# Editing a nanobody against a DUF2255 family protein

The starting design was a 117-residue nanobody, modelled with its CDR1 and CDR3 loops lying across a strand and a helix of the target, a DUF2255 family protein from Halobacteriales.

Target sequence: MELSSLPKRPFELAELQELNESGRFRAVLPGAVFDLEGSDRKLVPVAVLVTPGEDGRVVGVGYDFETGWNRVTSEAVGDAVRDQVEAAGERLRVWTEETGQRWAEPDGATALVDHVRERSQAE

Starting nanobody: QLQLVESGGGLVQAGGSMRLSCAASGFIFLYTVGWHRQAPGKQRELVAKILSVFTSYDDSVKGRFTISRDNTKNTVYLQMNSLKVEDTAVYYCAARLPLLDDDDDYWGQGTQVTVSS

Co-folded model of the target and the binder:
Amino acid sequence: MELSSLPKRPFELAELQELNESGRFRAVLPGAVFDLEGSDRKLVPVAVLVTPGEDGRVVGVGYDFETGWNRVTSEAVGDAVRDQVEAAGERLRVWTEETGQRWAEPDGATALVDHVRERSQAE
Amino acid sequence: QLQLVESGGGLVQAGGSMRLSCAASGFIFLYTVGWHRQAPGKQRELVAKILSVFTSYDDSVKGRFTISRDNTKNTVYLQMNSLKVEDTAVYYCAARLPLLDDDDDYWGQGTQVTVSS
């Protein structure tokens, strides 16, 4: 999974649903979902992705306002996909807290909306 | 291992309100989360469930109970209004990953809710 193929913003929930339907992933799990004010659209700054096949991987990705998407963890699925997904989730939680992600703070929904709006204006 | 801890239970008069919390050690949004209850001498029953943004409720609590999540506190809530004596039970939080062939639930230890007349 190449980070450069990800949008240069948080996911929208609908995009994750399309990825899950594409057949390119065994599982696509949002780690947090924020409403975009005045819209039915929902933003997802953290997710776990599972690629298919014998050489599948469990990948935890987290969005940072300054650096964009980060591959926080990537592990082979192995014998127990459940264990690897939970481990990825825990690694994402630790990463989120240790790096002080603005979207994870009490006013995080507002910060995330403002960030997305500012990036749309700059493009 | 996901760990779940319930809080917020206690004694309340009928017609009152109470909010239960289920704090999680991992990202709770990855999971389907349910509140269950077990009254003395009865089987444990599902009361409310949330998956992503979708909710469902047992008929006995519709319109009175609301399940919700808070991303920033990594917590699932059960808001209980218009409480009745028959709502008296130990309330449990349970979670499972929405994966094919994953039918294992993680359970909290429970919190007692007692509704007096």

Numbering runs sequentially along each chain, without an antibody scheme. In CDR1, F27 lay against target V46, G89, L92 and R93, while F29 and L30 covered target L29, G31, A32 and V48. In CDR3, L97, D102 and Y106 gathered around target R82, and P98 rested on target L29. From CDR2, V53 reached target K42, and framework N71 hydrogen-bonded to the backbone of target V33.

All structures and binding changes here came from a computational model's assessment of each interface, and none was measured. Each candidate was built on and compared with the best design so far, the template.

## S52->T

The complex with the S52->T candidate was predicted to hold less tightly than the starting one. In CDR2, S52 had only grazed target L13, yet with threonine the nanobody could not be placed reliably. Branching next to the backbone may have been awkward here, and serine stayed.

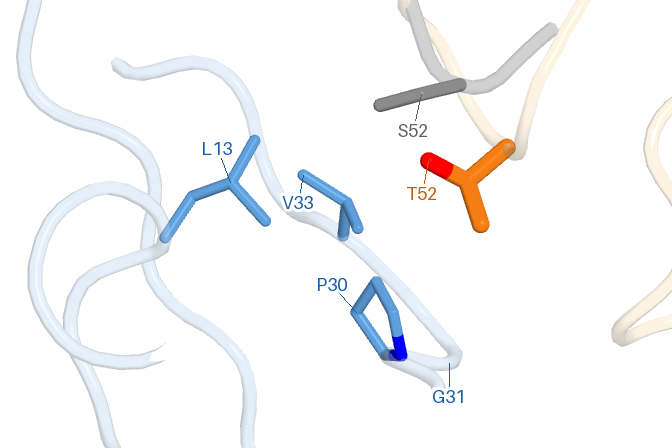
S52->T near target L13, P30, G31 and V33, with the old side chain gray, the new one orange and target residues blue. In every panel, a dashed line is a polar contact in that particular model; the discussion ignores those that don't recur across predictions.

## Y31->R

Predicted affinity fell sharply with Y31->R. The CDR1 tyrosine had brushed target E86, so a positive charge might have seemed a natural partner, but no dependable binding geometry emerged. The aromatic ring perhaps mattered more than its light contact suggested.

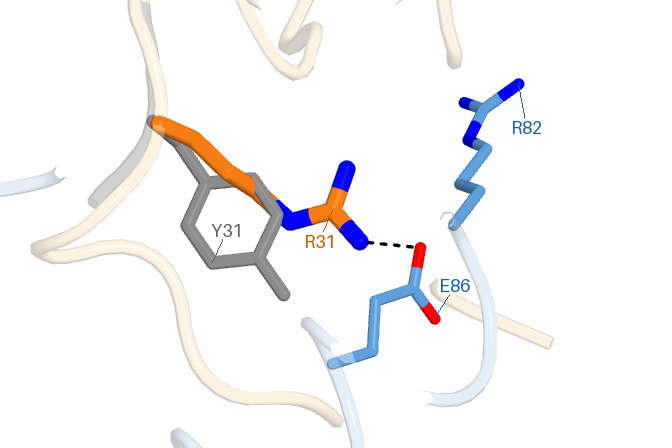
Y31->R beside target R82 and E86.

## V53->I, F54->L and L100->D

According to the model, V53->I, F54->L and L100->D together increased binding. Isoleucine kept valine's contact with target K42 and also reached the hydrophobic L13 and V33. Binder positions 54 and 100 had no consistent partner before or after. Elsewhere, binder D104 met target R82, while F27 and F29 lost target L92 and G31, respectively.

The larger side chain at 53 offered a plausible explanation, though it was not tested alone. All three edits entered the template.

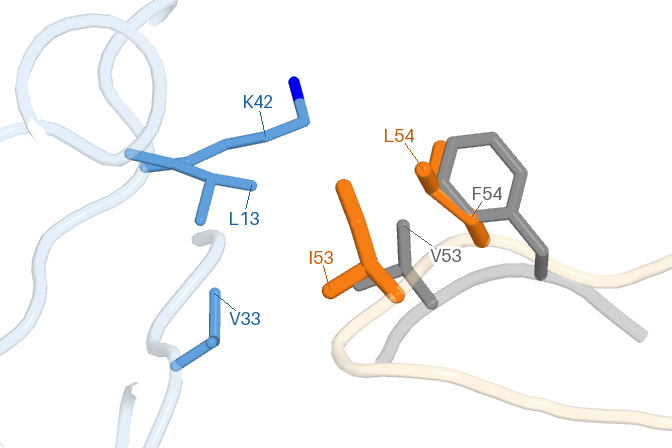
V53->I and F54->L with target L13, V33 and K42.

## L99->V, D102->R and Y106->P

With L99->V, D102->R and Y106->P, the modelled complex was looser than the template's, and its arrangement was uncertain. Binder Y106 had hydrogen-bonded to target R82 and E86, which a proline side chain cannot do. Binder L99 and D102 had made only glancing contacts, although arginine at 102 may have repelled target R82. The edits were dropped.

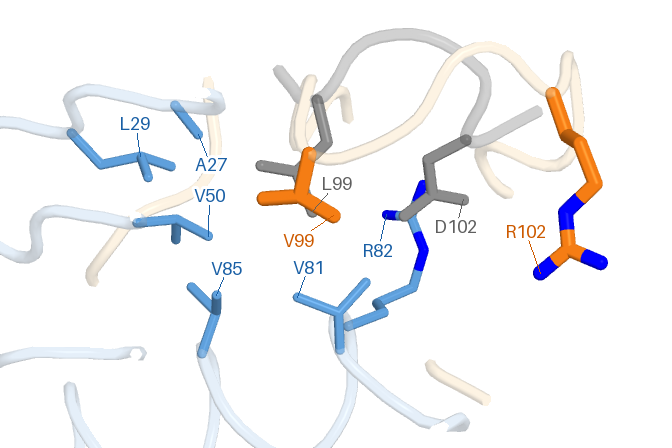
L99->V and D102->R among target A27, L29, V81, R82 and V85.

## I28->F, I53->G and L54->F

The computed affinity of the I28->F, I53->G and L54->F candidate decreased. Where binder I53 had nestled against target L13, V33 and K42, glycine merely skimmed K42, and binder D104 lost target R82. The new rings offered little in return: F54 grazed target L13, and position 28 remained unengaged. Lost packing at 53 was the likeliest cost, and the template stood.

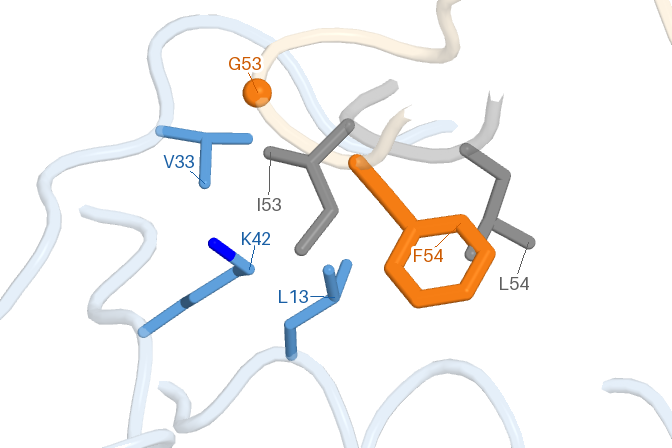
I53->G and L54->F near target L13, V33 and K42.

## P98->V

In the model, P98->V reduced binding. Proline had sat on target L29, whereas the valine candidate found no well-defined placement. Since valine is also hydrophobic, proline's restraint on the CDR3 backbone probably counted too. Proline was kept.

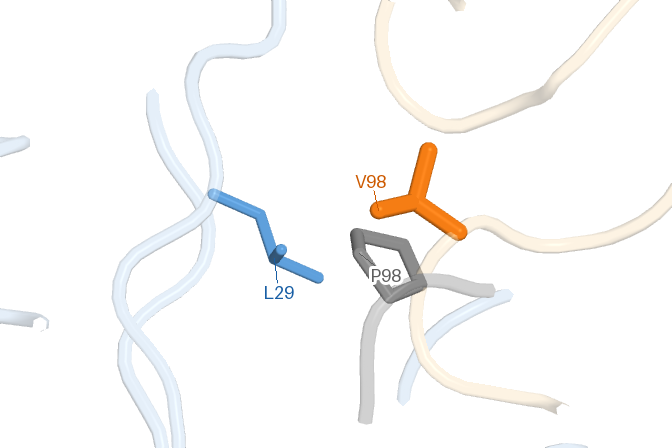
P98->V next to target L29.

## F27->I, Y31->F, P98->T and D102->E

The complex carrying F27->I, Y31->F, P98->T and D102->E was predicted to be far weaker than the template's, with no trustworthy pose. In the template, F27 lay on target G31, G89 and R93, and Y31 now hydrogen-bonded to target E86. The edits removed the F27 ring, the Y31 hydroxyl and the proline on target L29, and lengthened the acid near target R82. Their effects could not be separated.

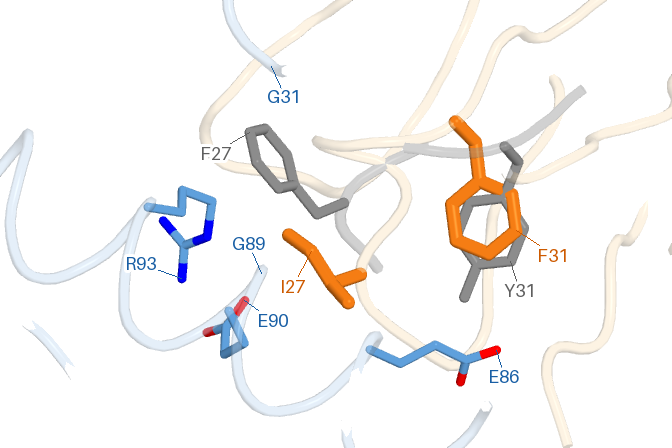
F27->I and Y31->F with target G31, E86, G89 and R93.

## S52->L

Predicted affinity rose with S52->L. Serine had hovered at the edge of target L13, P30 and V33, whereas leucine settled against L16, Q17, N20 and P30. The pose shifted too: binder I53 traded target V33 and K42 for Q17, which binder L54 also reached. Binder N71 gained packing on target V33, and D104 lost it on target R82.

Unlike threonine, leucine branches farther from the backbone, and it apparently had the reach to seat CDR2 on this helix. The candidate became the template.

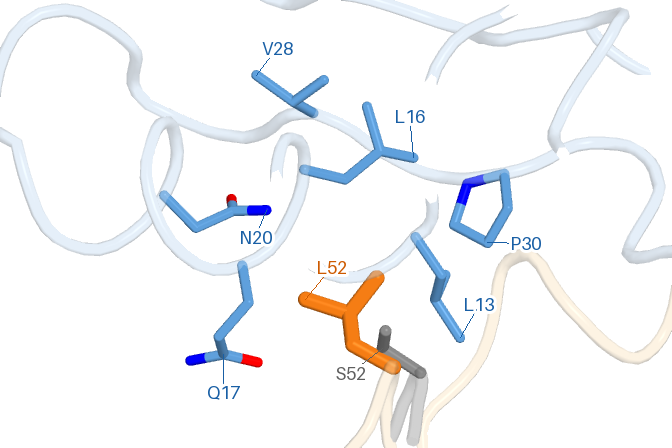
S52->L among target L16, Q17, N20 and P30, with the old binder laid onto the new pose.

## L30->F, Y31->F and I53->T

The model had L30->F, Y31->F and I53->T greatly weakening binding, and left the docking unresolved. Binder L30 had fitted against target L29 and V48, where a ring may have been too bulky. The candidate also gave up the hydroxyl that bonded to target E86, and put a smaller, more polar residue where I53 had met target L13 and Q17.

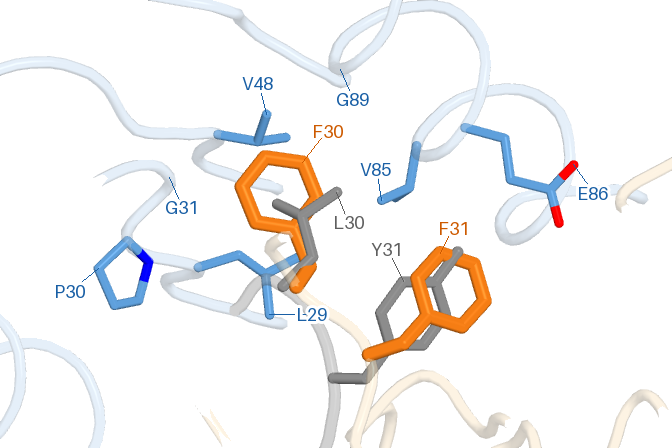
L30->F and Y31->F near target L29, V48, V85 and E86.

## L99->G

The L99->G complex was expected to hold far less tightly than the template's. Leucine had leaned on target V81, and without it the nanobody had no clear position. Glycine removed a hydrophobic contact and may also have made CDR3 too flexible.

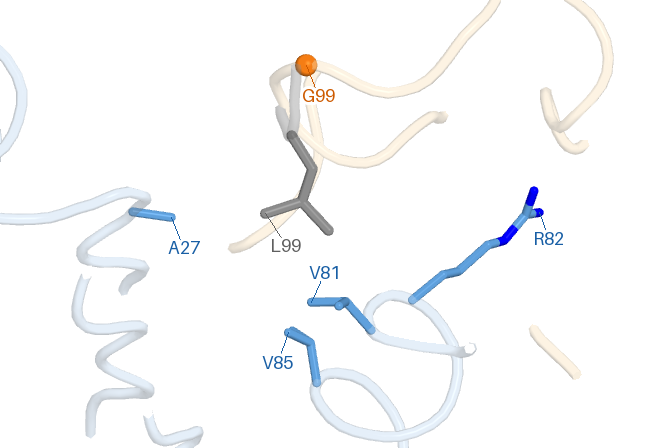
L99->G near target A27, V81, R82 and V85, with the candidate laid onto the earlier pose.

## F29->Y, L30->I, L99->V and D102->E

Computed affinity dropped steeply with F29->Y, L30->I, L99->V and D102->E. Binder F29 had contacted target V33, L30 target L29 and V48, L99 target V81, and D102 target R82. Each swap was conservative, yet together they yielded no credible complex. Replacing both leucines with beta-branched residues may have spoiled the fit, but the contacts did not identify a cause.

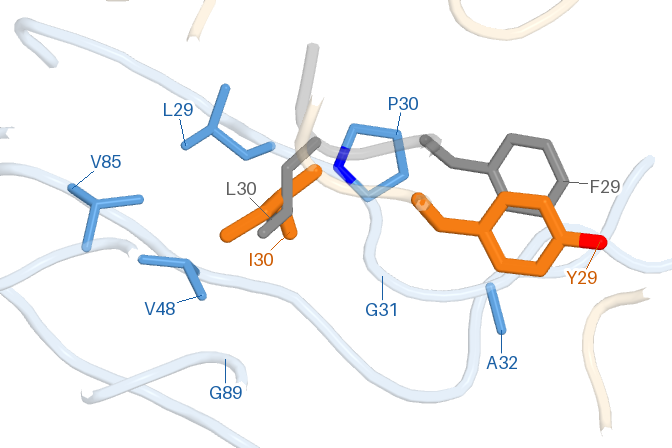
L30->I and F29->Y with target L29, P30, G31, A32 and V48.

## T32->V, L52->G, L54->F and P98->G

According to the model, T32->V, L52->G, L54->F and P98->G cut binding severely, and no settled pose remained. Binder T32 had lacked a steady partner, and L54 had touched target Q17. The glycines were the stronger suspects, since they removed both the leucine against target L16, Q17, N20 and P30 and the proline on target L29.

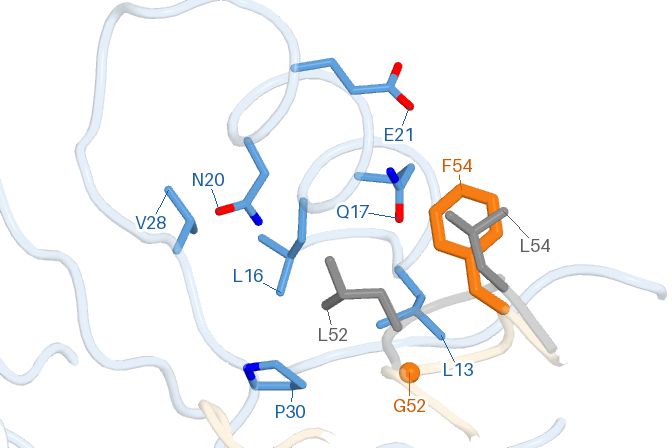
L52->G and L54->F by target L16, Q17, N20 and P30, superposed on the earlier pose.

## L30->R, L51->F, L52->E and D102->M

The complex with L30->R, L51->F, L52->E and D102->M was predicted to be much looser, and its geometry was unreliable. Charges replaced the leucines that had covered target L29 and V48 and the patch around target L16, and burying them would probably be costly. The other edits changed a residue that had grazed target Q17 and removed an acid beside target R82.

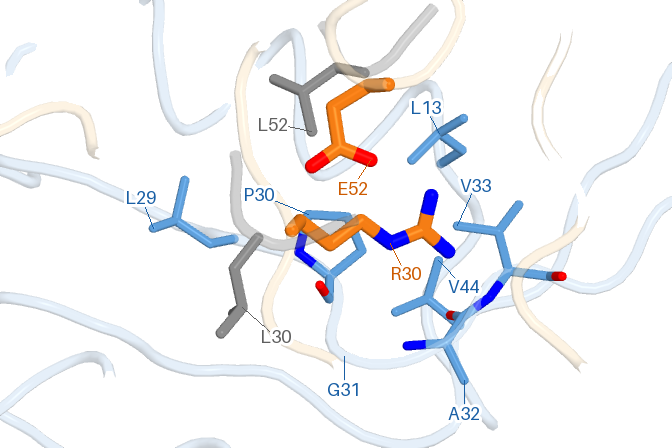
L52->E and L30->R near target L13, L29, P30 and V33, superposed on the earlier pose.

## L52->S, L54->F, P98->V and D100->L

Modelled affinity decreased greatly with L52->S, L54->F, P98->V and D100->L, and no convincing placement emerged. Three edits restored starting residues, removing the leucines around target Q17 and an aspartate just within reach of target R26. Serine at 52 and valine at 98 had each been the poorer choice in single comparisons, so both probably contributed.

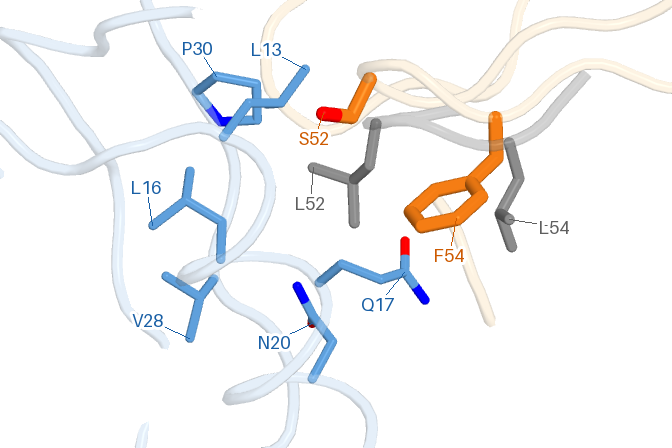
L52->S and L54->F with target L16, Q17, N20 and P30, superposed on the earlier pose.

## F27->L, L54->H, L97->I and D102->S

In the model, F27->L, L54->H, L97->I and D102->S strengthened binding. Binder L27 kept target G31, G89 and R93 but lost V46. Binder H54 still met target Q17, and I97 still lay on target R82, V85 and E86. Binder S102 let go of target R82, while neighbouring D103 formed a salt bridge to it, and framework N71 gained packing on target F34.

Better charge pairing may have helped, but no single edit could be credited. All four were carried forward.

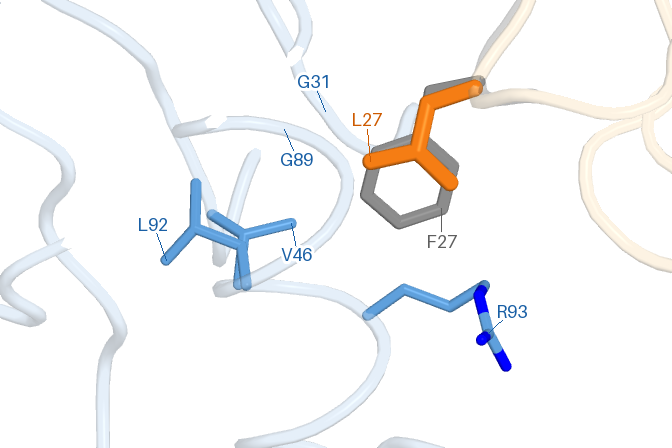
F27->L among target G31, V46, G89, L92 and R93.

## Y106->Q

The Y106->Q complex was predicted to hold far less tightly than the template's. Tyrosine had lain against target R82 and E86 while hydrogen-bonding to E86, and with glutamine the pose became uncertain. Glutamine can hydrogen-bond too, which suggested that the ring's broad surface and reach mattered.

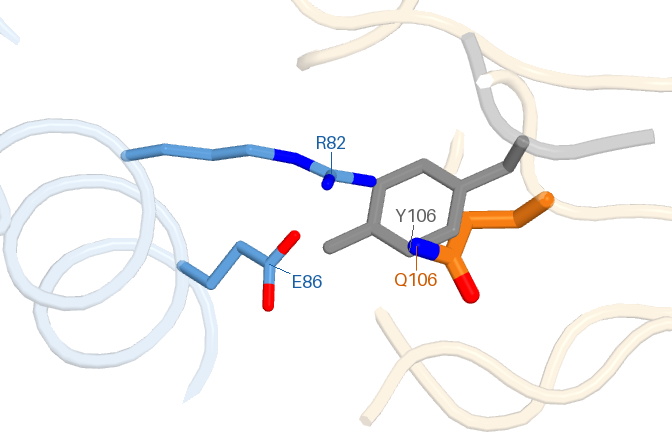
Y106->Q beside target R82 and E86.

## L52->R, I97->L and P98->R

Predicted affinity fell heavily with L52->R, I97->L and P98->R. Binder R52 retained target P30 but lost L16, Q17 and N20, R98 lost target L29, and L97 kept isoleucine's partners. Binder L30 also lost its backbone hydrogen bond to target P30, and I53 moved from target Q17 back to K42. Regained contacts with target L92 and R93 evidently did not compensate, and the arginines seemed the likelier cause.

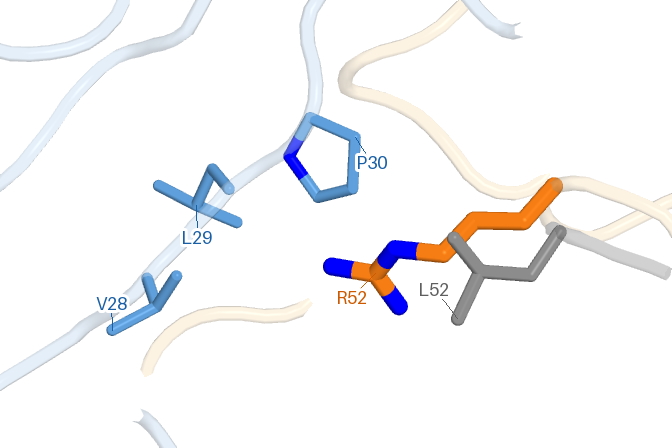
L52->R near target V28, L29 and P30, with the old binder laid onto the new pose.

## The resulting design and what the target wants

The best design came from the F27->L, L54->H, L97->I and D102->S candidate, which also inherited S52->L, V53->I and L100->D. Its predicted binding was far better than the start's, although confidence in the interface was only moderate.

Final nanobody: QLQLVESGGGLVQAGGSMRLSCAASGLIFLYTVGWHRQAPGKQRELVAKILLIHTSYDDSVKGRFTISRDNTKNTVYLQMNSLKVEDTAVYYCAARIPLDDSDDDYWGQGTQVTVSS

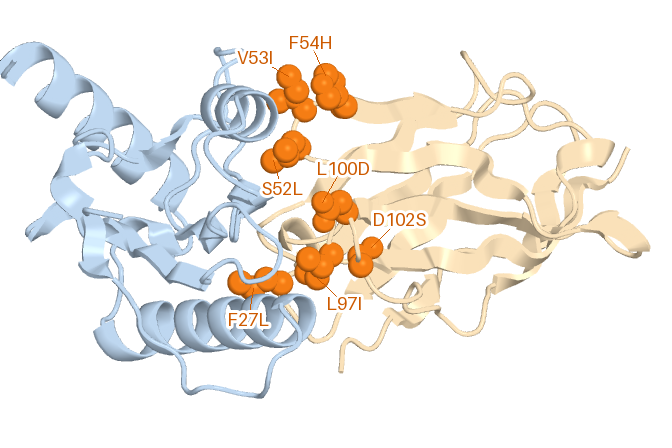
The whole final complex, with the target pale blue, the binder pale orange and side chains that differ from the start as orange spheres.

The predictions favored a closely fitted hydrophobic centre, with binder L30 and P98 on target L29, L99 on target V81, and I97 against target V85. Leucine at 27 was enough to cover target G31, G89 and R93. In CDR2, the clearest preference was for leucine at 52, reaching target L16, Q17, N20 and P30, with I53 beside it on target L13 and Q17.

Around that centre, they favored tyrosines at 31 and 106, both hydrogen-bonded to target E86. Acidic CDR3 residues met the target's arginines, D100 and D101 pairing with R26 and D103 with R82, though those pairs were never tested alone.

Single edits argued against threonine at binder position 52, arginine at 31, valine at 98, glycine at 99 and glutamine at 106. Less directly, the combined edits suggested keeping charges out of positions 30, 52 and 98, and glycine out of 52, 53 and 98.